# Designing a minibinder against a Sphingomonas STAS/SEC14 domain

A proline in a surface loop is the landmark of this site, its ring lying close to a helix that presents methionine, leucine and arginine side chains. The target is a STAS/SEC14 domain-containing protein from Sphingomonas, and the 94-residue binder lays a four-stranded sheet across both loop and helix. All the structures here, and every gain, loss or tie in binding, are computational estimates rather than measurements.

Target sequence: MYDVSFDHDAQLLAIRWHRIFTPDEVVAYTRDVMRQFLAAHFRPGYRLMIDMSACGPQAQETLAALAQHMGPFPKASRIAIVAISAVLRGQVRRVMTQSYMRLFDDAAAARGWVVE

Starting binder: SNKLKMYILKLQVKNNPEEDEKLILKKLKEFLKENGIELSEEDIKKIVEAAKEAIKELVEEDAEEVLMGVDDGDAAIKVDKKGILFIVIFIEEN

The proline is target P72, and the helical face runs from target D24 to L38. Replacements always refer to the binder, and each design is built on and compared with the template, the best design so far.

## The sheet against the target helix

According to the prediction, F90V makes the binder much worse at holding the target. In the template, binder F90 extends from strand 4 to lie against target V27, T30 and R31. The valine design has no reliable pose, so its contacts cannot be read, but a short, branched side chain probably cannot cover the surface that the ring does.

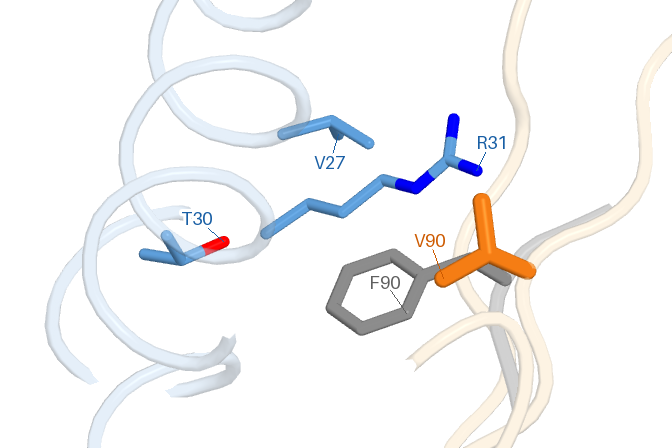
F90V beside target V27, T30 and R31, with the old side chain in gray, the new one in orange and target residues in blue. In every panel, a dashed line is a polar contact in that particular model; the discussion ignores those that don't recur across predictions.

For K5R, predicted binding is flat. Lysine and arginine alike only graze target V27 from strand 1. Exchanging one long, positive side chain for another at the margin seems to matter little, and the template keeps K5.

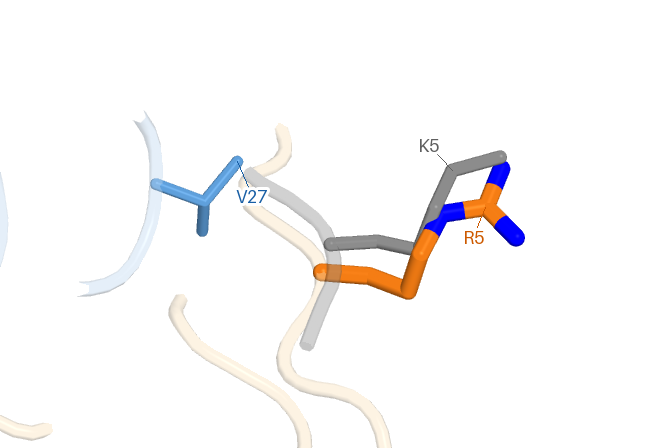
K5R next to target V27.

## Strand 2 and the target loops

Set E65T/L67Y against the template, and the predicted advantage goes to the template. Binder E65 rests on target P44 and P74 and hydrogen-bonds to the backbone of target K75; threonine retains only P44. Binder L67 sits among target M34, F37, L38 and P74, and tyrosine keeps these while adding P44. Elsewhere, binder E57 pairs with target R43 and binder F90 reaches target M34, while binder K78 leaves target P74. The lost hydrogen bond is a plausible cost, but this design cannot separate the replacements.

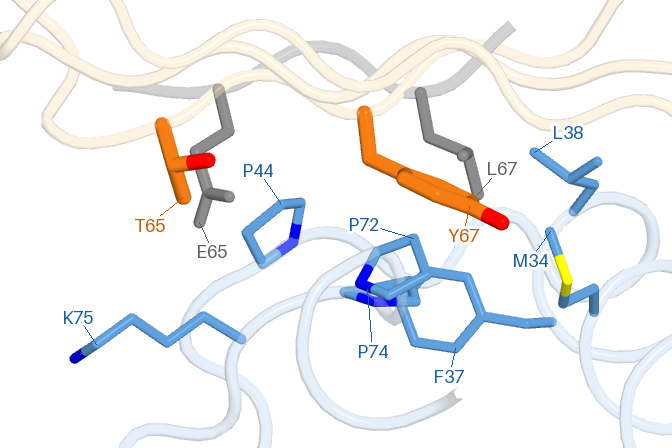
E65T/L67Y with target M34, F37, L38, P44, P72, P74 and K75.

On its own, E65M is predicted to make the binder worse at holding the target. Methionine preserves the packing on target P44 and P74 but loses the hydrogen bond to the K75 backbone. That points to the glutamate's carboxylate, a good acceptor for a backbone amide, as the useful part of the side chain. E65 stays.

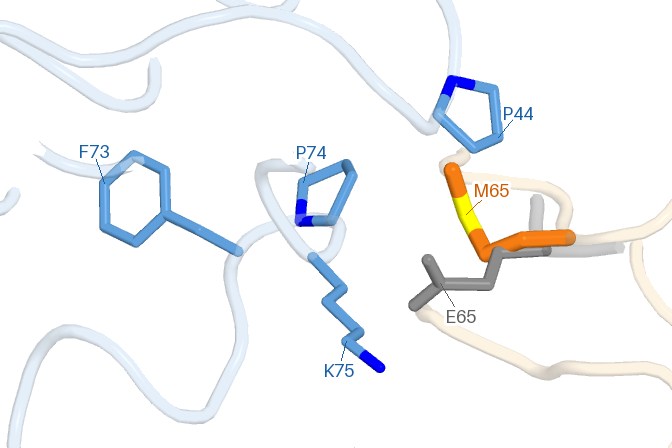
E65M with target P44, F73, P74 and K75.

## Strands 3 and 4, from proline to helix

With F86Q, predicted binding is up. The binder's phenylalanine on strand 4 lies against target G71 and P72, whereas glutamine hydrogen-bonds to the G71 backbone. Glycine leaves its main chain accessible, so an amide may suit this spot better than a ring. The gain comes even though binder K78 loses target P74 and binder F90 loses target V27. F86Q enters the template.

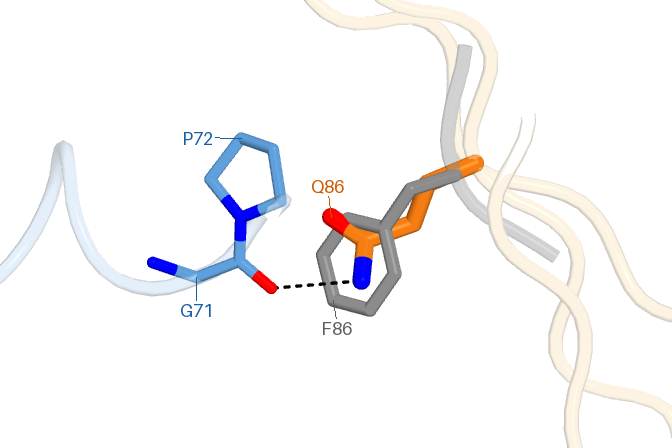
F86Q beside target G71 and P72.

Between F90Y and the template, the prediction favors the template by a wide margin. Phenylalanine contacts target T30 and R31, but tyrosine holds only R31, and binder D74 switches its salt bridge from target R35 to R31. An aromatic ring alone is evidently not enough. The hydroxyl may be hard to accommodate, shifting the ring off its seat.

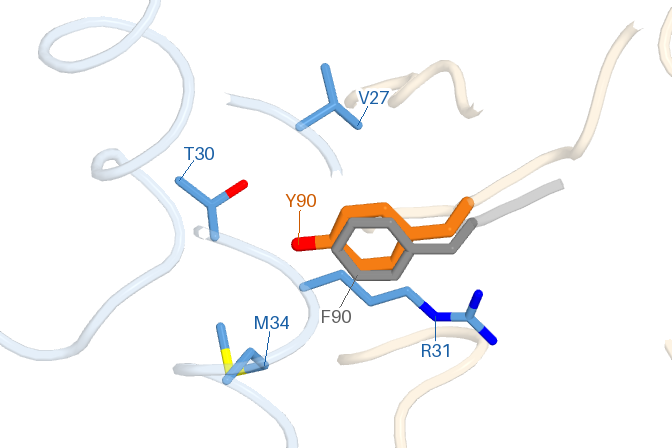
F90Y with target V27, T30, R31 and M34.

The prediction for M68I/A76Y is a binder better at holding the target. On strand 2, binder M68 only brushes target L38, and isoleucine has no persistent contact. On strand 3, alanine and tyrosine both meet target M34, though the ring offers methionine a much broader surface.

The neighbors adjust too. Binder L67 gains target P44, binder Q86 gains target P72, and binder E65 leaves target P74. Binder K78 trades its backbone hydrogen bond from target G71 to P72 and stops packing on target F73. Tyrosine is the tempting explanation, but neither replacement is tested alone, and both are carried forward.

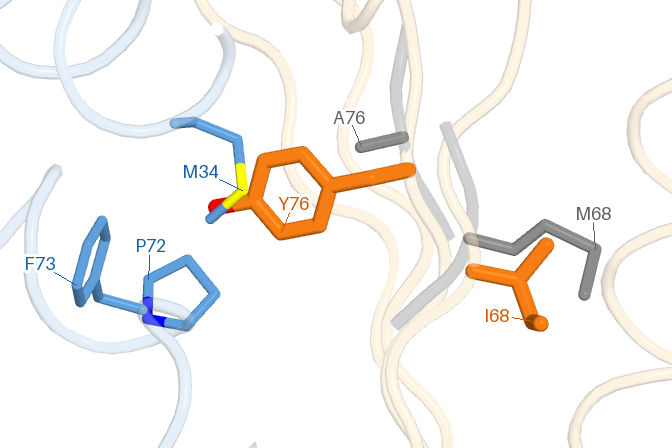
M68I/A76Y, with target M34, P72 and F73 drawn.

For E92N, the call on predicted binding is no real change. Binder E92, on strand 4, forms a salt bridge with target R31, which asparagine hardly reaches. An exposed ion pair competes with water and may bring little net benefit. The template keeps E92.

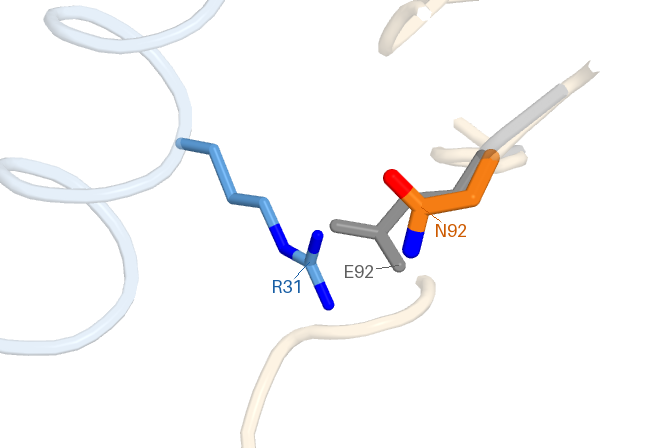
E92N next to target R31.

Comparing K5R/K78F with the template, the predicted advantage lies with the template. Binder position 5 again only skims target V27. On strand 3, binder K78 hydrogen-bonds to the backbone of target P72 and F73 and packs on the proline; phenylalanine can keep only the packing. Binder Q86 and V88 also lose target P72 and binder M6 loses target H69, although binder F90 regains target V27. Since K5R was neutral earlier, K78F is the likely cause: the loop's carbonyls lose their donor.

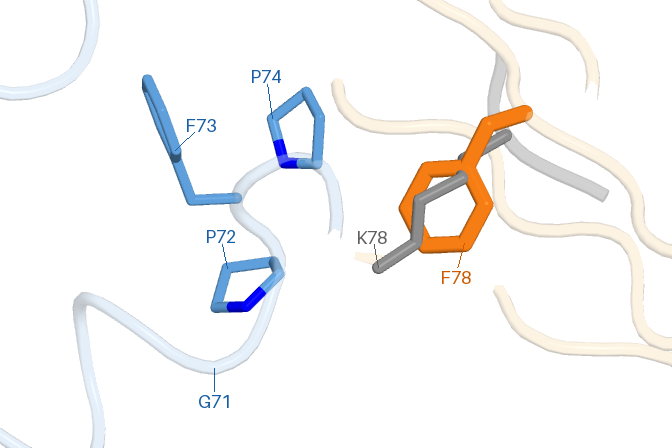
K78F with target G71, P72, F73 and P74.

## The rim and the contacts it surrounds

E92Y leaves the binder no better or worse at holding the target, according to the prediction. Tyrosine gives up the salt bridge and makes only glancing contact with target R31. As with asparagine, the tie suggests that this charge pair is dispensable, and the template is unchanged.

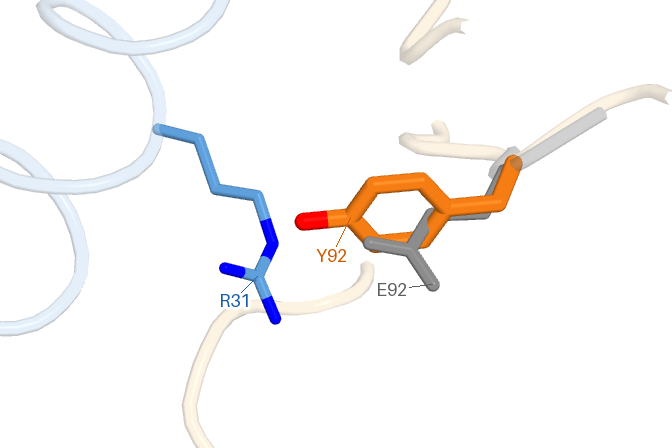
E92Y next to target R31.

With E65K/D72N, predicted binding is sharply down. Lysine at binder position 65 still touches target P44 but loses the hydrogen bond to the K75 backbone. In a binder loop, N72 keeps the aspartate's main-chain hydrogen bond to target R35 and adds some packing there. Binder Q86 loses target P72.

The result fits the earlier replacements of E65, all of which forfeit the same bond. Both changes also make the binder more positive near basic target residues, which may contribute, though their shares cannot be separated.

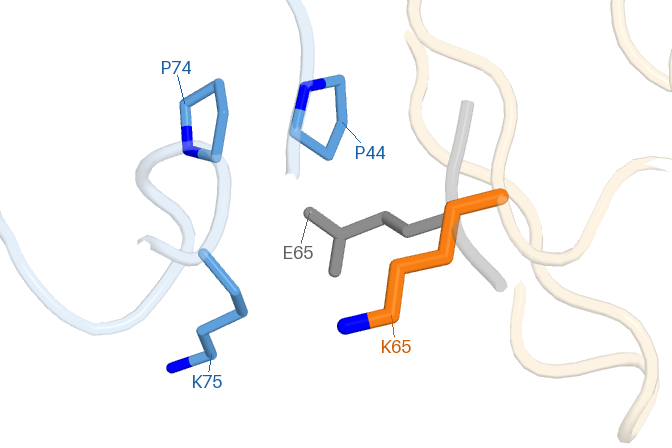
E65K with target P44, P74 and K75.

V88I/F90N against the template gives a large predicted advantage to the template. Isoleucine at binder position 88 meets target P72 just as valine does, while asparagine at 90 keeps target R31 but loses T30. Binder K78 regains its bond to the target G71 backbone, and binder Q86 loses target P72. Given the other results at 90, the missing phenylalanine is the main suspect, though V88I is never tested alone.

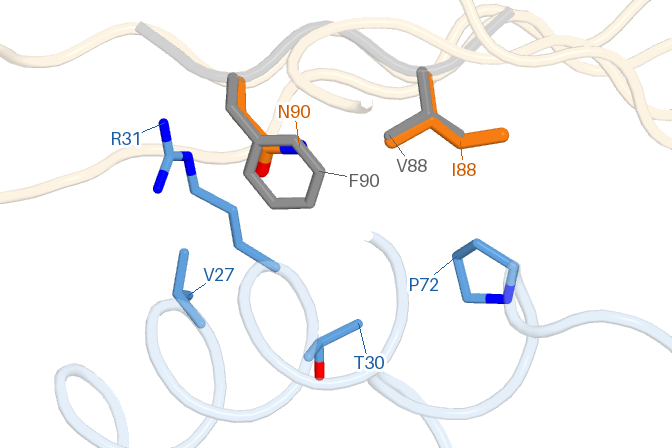
V88I/F90N with target V27, T30, R31 and P72.

By the prediction, D74H makes the binder worse at holding the target. Binder D74, in a loop, forms a salt bridge with target R35; histidine loses it and only grazes target R31. Binder L67 also loses target P44 and binder F90 loses target T30, though binder K78 picks up the target G71 backbone. An acid near these arginines may help seat the sheet, and D74 stays.

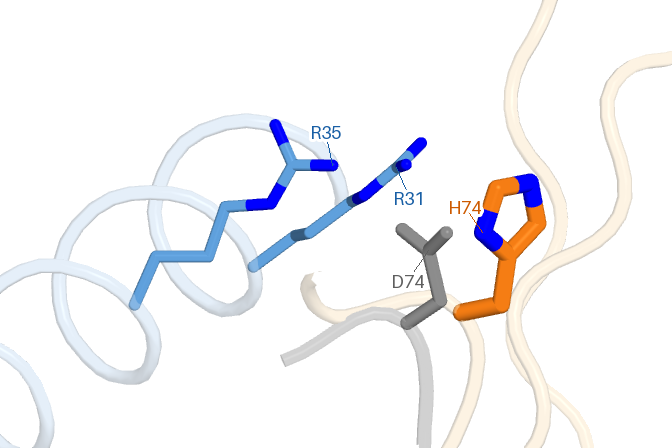
D74H with target R31 and R35.

For K3M, predicted binding is level. Binder K3, on strand 1, pairs with target D24, while methionine scarcely contacts it. This looks like another peripheral salt bridge of little net value. The template retains K3.

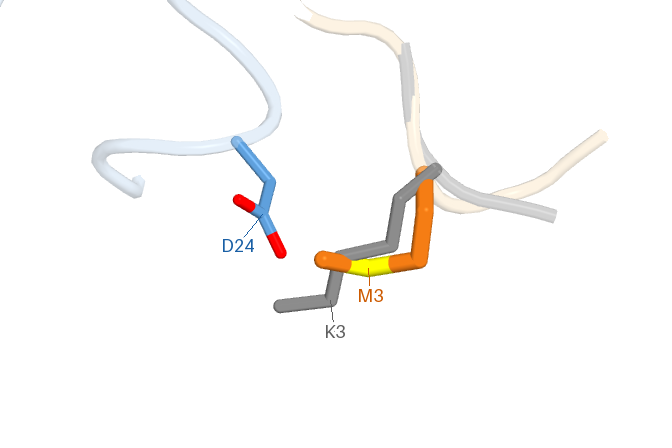
K3M next to target D24.

## The hydrophobic patch

Weighing L67F against the template, the predicted advantage goes to the variant. Leucine and phenylalanine contact the same target residues, M34, F37, L38, P44 and P74, so the larger ring probably fills this nonpolar patch more completely. Around it, binder Y76 gains target L38, binder F90 regains target V27, and binder K78 bonds to the target G71 backbone. The salt bridges from binder K3 to target D24 and binder D74 to target R35 are lost.

The earlier tyrosine at 67 came with E65T, so it does not show whether a hydroxyl is tolerated here. L67F joins the template.

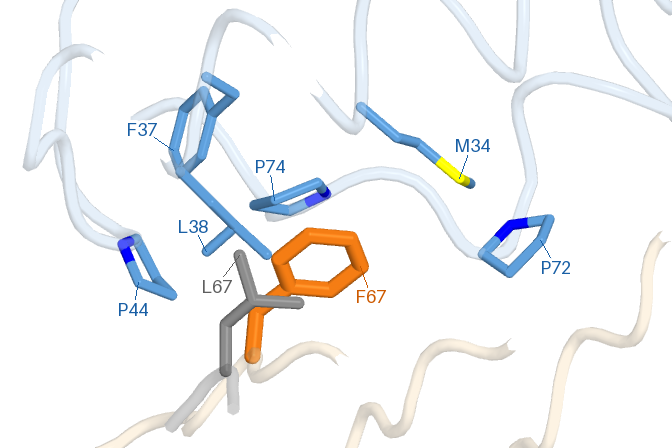
L67F with target M34, F37, L38, P44, P72 and P74.

According to the prediction, F67R/F90L makes the binder far worse at holding the target. In the template, binder F67 covers the patch around target F37, and binder F90 spans target V27, T30, R31 and M34. The variant yields no trustworthy pose, so its contacts are unknown. Putting a charge against nonpolar surface and removing the ring at 90 could each be costly, and the blame cannot be divided.

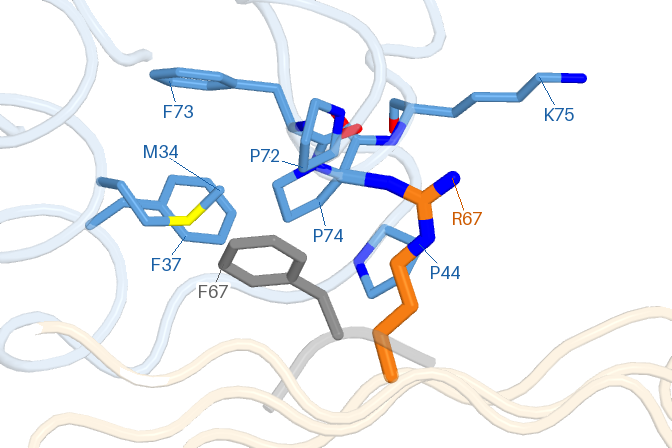
F67R with target M34, F37, P44, P72, F73, P74 and K75.

## What this surface asks of a binder

The best design overall carries L67F/M68I/A76Y/F86Q. It is predicted to bind far better than the starting binder, and its interface is modelled with confidence.

Final binder: SNKLKMYILKLQVKNNPEEDEKLILKKLKEFLKENGIELSEEDIKKIVEAAKEAIKELVEEDAEEVFIGVDDGDAYIKVDKKGILQIVIFIEEN

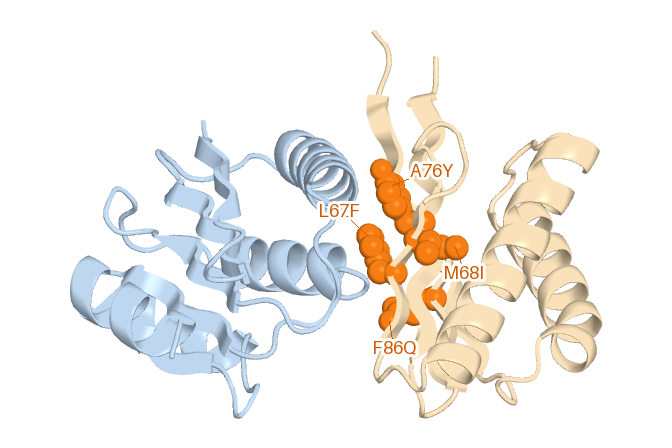
The final complex, with the target in pale blue, the binder in pale orange and side chains that differ from the start as orange spheres.

The predictions favor aromatic cover around target M34. Binder F67 fills the patch between the helix and target P44 and P74, while binder F90 lies along target V27, T30, R31 and M34. Every design that replaces F90 fares much worse, even with tyrosine. Binder Y76 adds packing on target M34 and L38, though its predicted benefit is shared with M68I.

At the target loops, the predictions favor polar side chains that can reach the backbone: binder E65 for target K75, and binder K78 for target G71, P72 and F73. Glutamine is preferred to phenylalanine at binder position 86, although in the final model it packs on target P72 and its bond to G71 is no longer evident. Binder M6, I8 and V88 complete the packing around that proline.

Among the salt bridges tested, the acid at binder position 74 is worth keeping, and it pairs with target R31 in the final model. Binder positions 3, 5 and 92 tolerate the replacements tried. The changes to avoid are replacing F90, neutralizing D74, and trading the hydrogen-bonding groups at 65 and 78 for nonpolar bulk; a charge at 67 is also suspect.